# Minibinder interactions with a Pseudomonas DUF2190 protein

The target is a DUF2190 family protein from Pseudomonas aeruginosa, or possibly one domain of it. Its binding site consists mostly of β-strands, with hydrophobic side chains among them and acidic residues in the neighbouring loops.

Target sequence: MAKNYVEDGNVLTLIAPADGVQSGVPAVIGDLVVVPLVDAAAGEPFAGKTGGVWSLPAAAGLTQGAKCSVLDGELVAAATADSVAFGTITEP

Starting binder, 93 residues: SHVRVAAENVLRDEKEGTQLDLVRAERLDDDRLRLSFLVETTDRALVERIRARLNERAERRAPRNGYAATYELERVGDRFYLVATIRALPPRQ

Predicted complex (target, then binder):
């Protein structure tokens, strides 16, 4: 398998931010949101996935077809202050 | 509680009602990424306003998320791109 294929959006090798990352918890890297595939401490490299369909923790009120963002590792409404756009809810 | 979500790799500028699509991500070196977002408009002034807001947001977010980012406008043909150079900041103690 081409495990170093990261350039076009499925899996990227990234550097963990100041609070580190947890596998399966969305992480914001600048303005890019990824889902880490491993745990990593701050400054350590990790593999993060940019696409796909995920089951993730979310604020109440997100309905099918709604746009959502990430804030503090949780899916929130797209208009939420300081949040980063992520995707579209497929099942509430 | 959990929901099911399809990741779309986009940014949205609410003031302009404009979506930016991530079309390229490159690792430049151990500390830097370059992300290219397509902006689907022919209005350069609109793109420049979005660029300014993105740079303000990046500056505000840097202490929280540990990255410095700078957005530049690039034109290829009749398409506009906003290209971020994102640099990891040293871990805090």

All structures and binding effects here are computed, and none has been tested by experiment.

Initially, the binder's first strand pairs with two target segments, around W54 and T88. Its helix faces the target's D31, D72 and D82, while its other strands cover hydrophobic target residues such as L14 and I29. Each mutant is made from the best binder so far, called the incumbent.

## The first strand, its loop and the sheet face

The mutant R4K, A6V, L11Y, A88F is a poorer predicted binder than the start. In the incumbent, R4 forms a salt bridge with target E91, A6 pairs with the backbone of target T88, and L11 and A88 touch target D31 and I15 respectively. Added bulk may interfere, but the mutant cannot be placed reliably, so the cause is unclear.

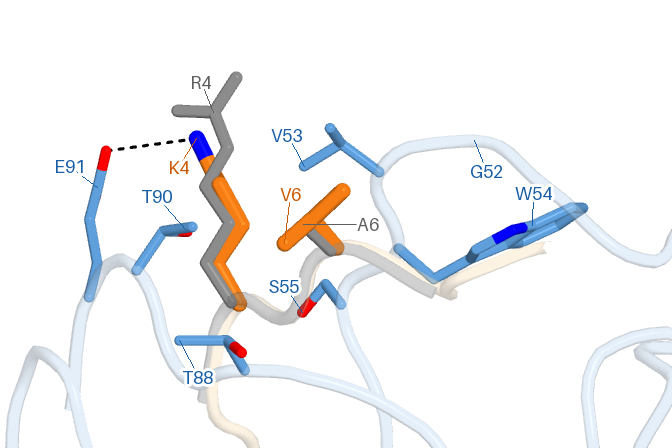
R4K and A6V near target V53, T88 and E91, with old side chains gray, new ones orange and target residues blue. Dashes in these pictures mark polar contacts in a single prediction; only those that persist from model to model count as bonds in the text.

Together, E8R and V10P are predicted to impair binding. Binder E8 forms a salt bridge with target K67 and hydrogen bonds with target F86 and T88, whereas binder V10 only grazes target A85. No dependable complex emerges, but arginine would plausibly repel the lysine, and proline could constrain the loop.

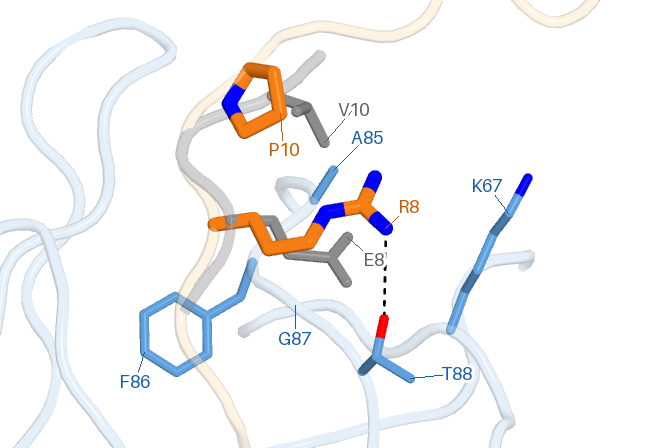
E8R and V10P beside target K67, A85 and F86.

With L33D and Y71N, the modelled interaction gets weaker. Binder L33 rests against target L14, and binder Y71 hydrogen-bonds to target D31. The new contacts are uncertain, though aspartate is a poor partner for leucine and asparagine may lack tyrosine's reach.

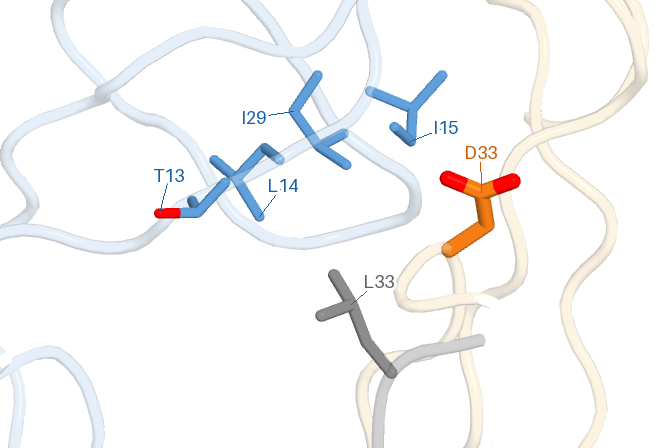
L33D, overlaid on the incumbent's pose, near target L14, I15 and I29.

Combining E8V with N9Q is also predicted to be harmful, so the start remains the incumbent. Valine cannot keep the salt bridge to target K67, and glutamine lengthens a side chain that sits against target T50. How this mutant would dock is unresolved.

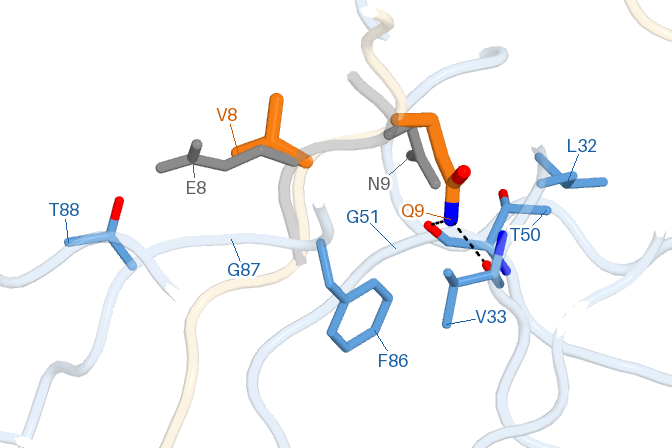
E8V and N9Q with target T50, F86 and T88.

The mutant L33Q, Y67M is a far better predicted binder and becomes the incumbent. Binder Q33, in the third strand, keeps the contact with target L14, touches target I15 and hydrogen-bonds to its backbone, as binder Y67 did before. Binder M67, in the fourth strand, stays against target I29 and adds target P17. Binder G66 also gains a backbone hydrogen bond with target A18. Glutamine may take over the polar role while flexible methionine fits the hydrophobic surface, but their contributions cannot be separated.

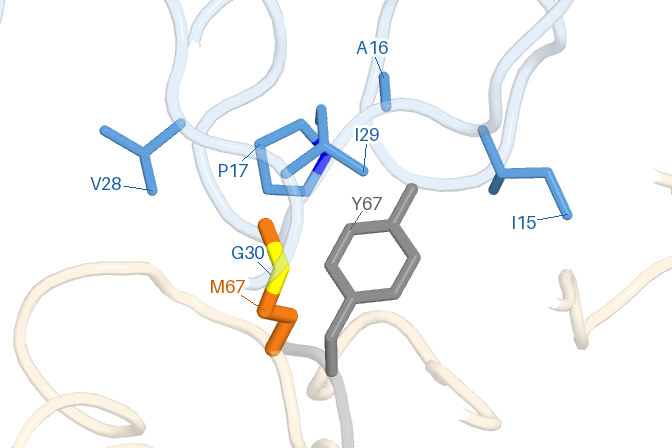
Y67M among target I15, P17 and I29.

## The paired strand and nearby side chains

The modelled interaction weakens with A6R, A7G, N65R and A88P. Binder R6 adds contact with target V53, and binder R65 bonds to the backbone of target D82. However, binder G7 loses alanine's packing against target G51 and F86, and binder position 88 loses target P17. These losses may outweigh the gains.

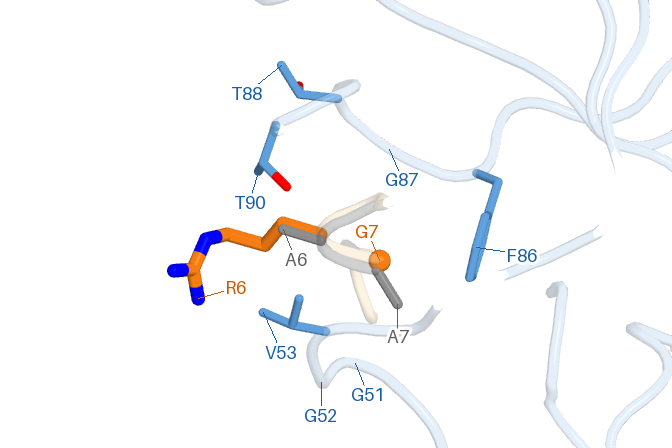
A6R and A7G near target G51, V53 and F86.

Pairing A7G with E8P is predicted to impair binding severely. Glycine removes the methyl group that meets target F86. Proline has neither a charge for target K67 nor a backbone NH to donate, which may disrupt the end of the paired strand, although the mutant's placement is too uncertain to tell.

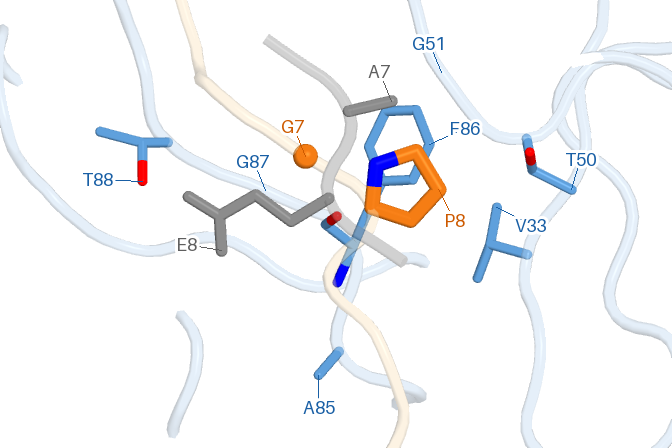
A7G and E8P, superimposed on the incumbent's pose, with target G51, F86 and G87.

The set R4E, L11I, A25M, I86L leaves predicted binding about the same and is not kept. Binder E4 trades the salt bridge with target E91 for a nearby like charge, yet its backbone hydrogen bonds survive. Binder M25 extends from target L12 to T13 and L14, perhaps compensating, while binder I11 and L86 retain their respective contacts with target D31 and I29.

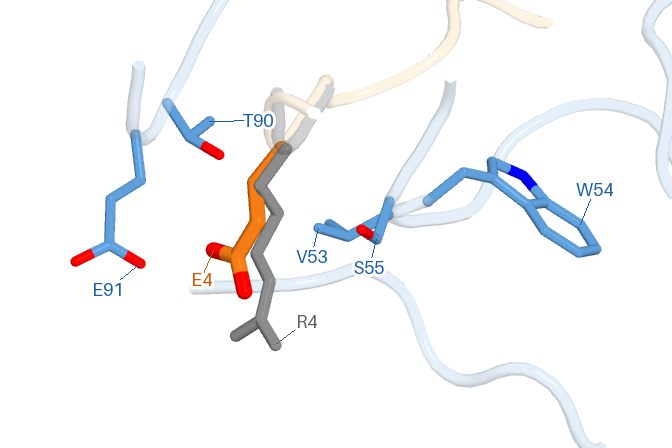
R4E beside target V53, T90 and E91.

A6P with the reversion M67Y gives a far poorer predicted binder. Binder A6 pairs with the backbone of target T88, an arrangement proline probably disturbs. Tyrosine also replaces the methionine lying against target P17 and I29. With no trustworthy complex, neither mutation can be singled out.

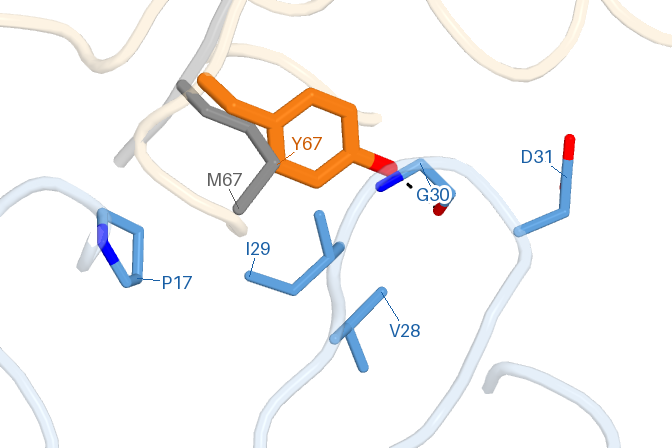
M67Y near target P17, V28 and I29.

A7G and A88V together are predicted to be harmless but bring no gain, so the incumbent stays. Binder G7 keeps its backbone bond to target G52 while losing its packing on target G51 and F86. Binder V88 reaches target I15 as well as P17, so the two effects may cancel.

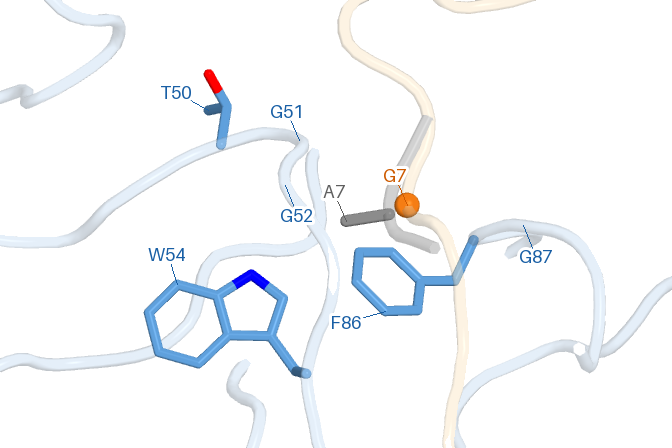
A7G with target G51, G52 and F86.

With A6R, L54M, I86L and A88V, the modelled interaction gets much stronger, and all four are carried forward. Binder R6 preserves backbone pairing with target T88 and lays its long side chain against target V53 and T90. Binder V88 again adds target I15. Binder M54 only brushes target D31 and binder L86 touches target I29, much like their predecessors. The added packing is a plausible explanation, but R6 and V88 each also appear in a discarded mutant, so the credit belongs to the combination.

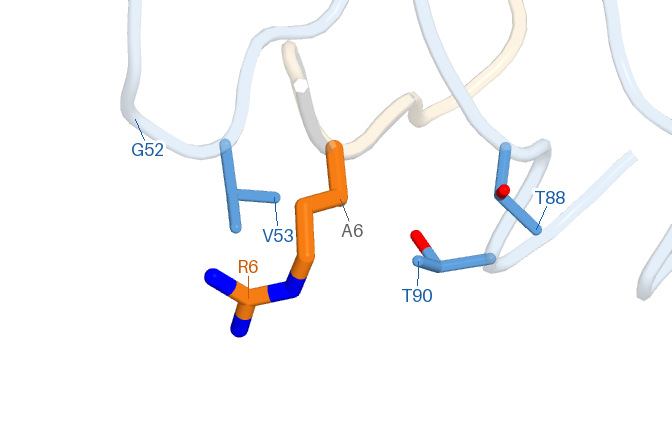
A6R alongside target V53, T88 and T90.

## Charged contacts and the hydrophobic pocket

R64H with Y71T is predicted to be very harmful. Binder R64, on the helix, lies against target L71 and forms a salt bridge with target D72, and the shorter, mostly neutral histidine does neither. Binder T71 loses tyrosine's hydrogen bond to target D31. Elsewhere, binder N9 loses its bonds to the target backbone at V33, T50 and F86, suggesting a wider shift.

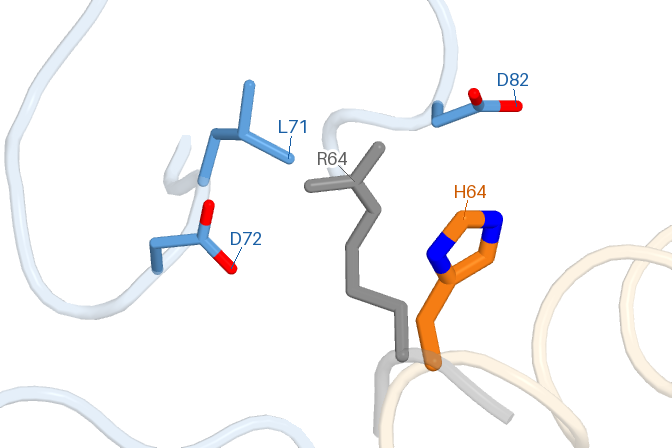
R64H near target L71, D72 and D82.

The mutant H2F, V5S, V10T, L35F is a poorer predicted binder. Binder V5 sits in a target pocket lined by W54, L56, L75, F86 and I89. Serine keeps the strand pairing and bonds to the backbone of target T88, but gives up much of that packing, a likely cost. Binder F2 retains histidine's contacts, T10 has no stable target partner, and F35 adds target L14 and I29 as binder Q33 and M67 lose them.

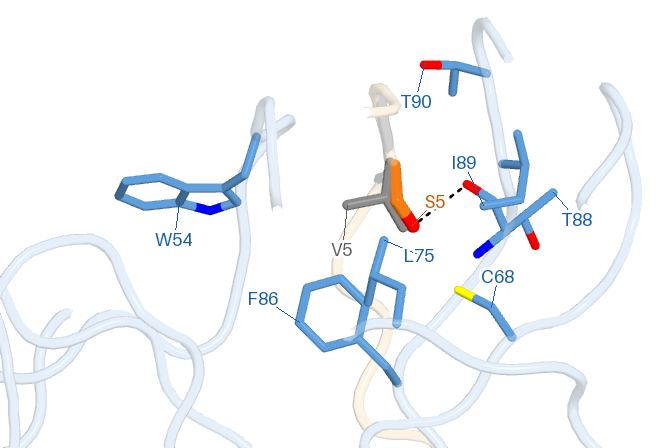
V5S among target W54, L75, F86 and I89.

E8Q and V88I are predicted to impair binding greatly. Binder Q8 holds the backbone bond to target F86 but loses the salt bridge to target K67 and the hydrogen bond to target T88. Binder I88 no longer touches target I15, and binder N9 again loses its hydrogen bonds. Since glutamine resembles glutamate in size, the missing charge is a reasonable suspect.

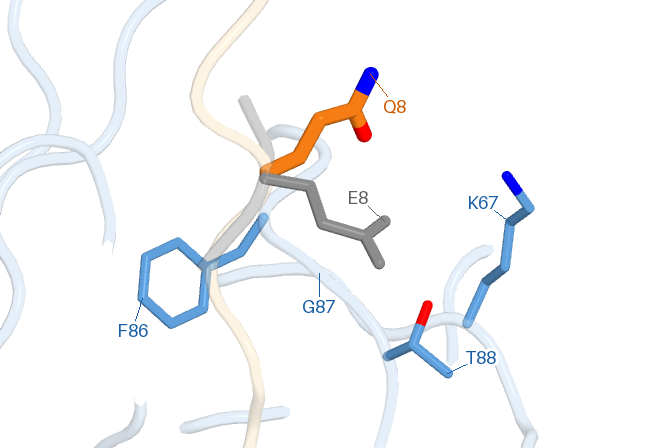
E8Q beside target K67, F86 and T88.

The modelled interaction becomes far weaker with E8P and R61N. Binder P8 only skims the target, losing the salt bridge to target K67 and the backbone bond to target F86. Binder N61 gives up arginine's salt bridge with target D31 and its contacts with target S83 and V84. Binder N9's bonds disappear too, and a new bridge from binder E14 to target K67 apparently cannot compensate.

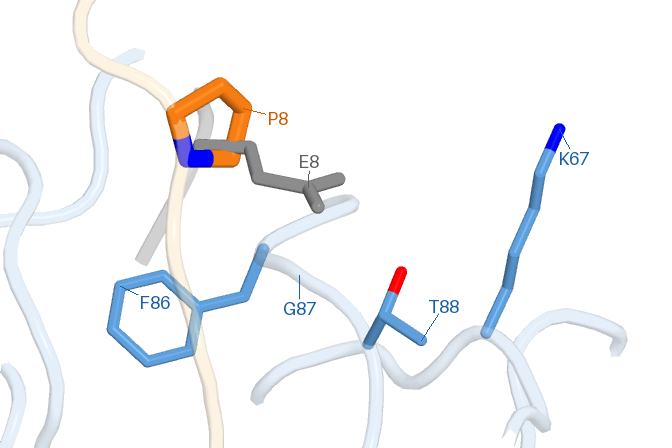
E8P with target K67, F86 and G87.

R61M plus Y71Q makes a much poorer predicted binder, leaving the incumbent in place. Binder M61 touches target D82 but has no charge to offer target D31, which binder Q71 scarcely reaches. Removing both a salt bridge and a hydrogen bond from this aspartate probably contributes, as may the renewed loss of binder N9's bonds.

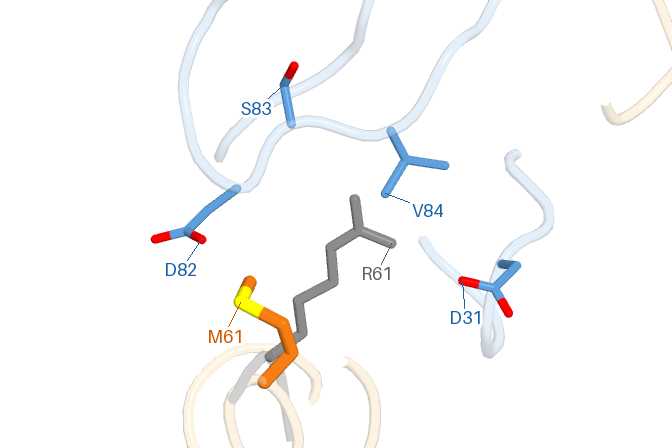
R61M near target D31, D82 and S83.

## The whole interface

The best design carries A6R, L33Q, L54M, Y67M, I86L and A88V. It is a far better predicted binder than the start, and its interface is modelled with confidence.

Final sequence: SHVRVRAENVLRDEKEGTQLDLVRAERLDDDRQRLSFLVETTDRALVERIRARMNERAERRAPRNGMAATYELERVGDRFYLVATLRVLPPRQ

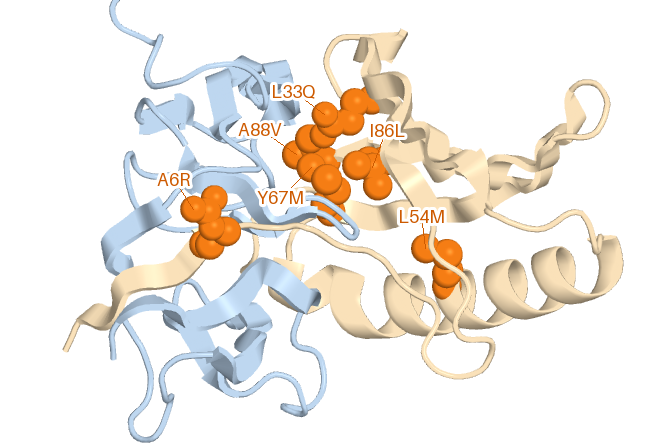
The final complex, with the target pale blue, the binder pale orange and side chains that differ from the start as orange spheres.

The predictions favor a binder whose first strand pairs along the target backbone, with hydrophobic V5 in the pocket. They favor acidic binder E8 opposite target K67, binder N9 bonded to the target backbone, binder arginines 61 and 64 facing target D31 and D72, and a long hydrogen-bond donor, tyrosine, at binder position 71. Around target I15 and P17, they favor polar binder Q33 with hydrophobic M67 and V88, while binder R6 adds packing on the first strand.

They argue against proline at binder positions 6 and 8, a small polar residue at 5, an acid at 33, shorter side chains at 71, and loss of charge at 8, 61 or 64. Every mutant combines mutations, so each of these single-position preferences is an inference.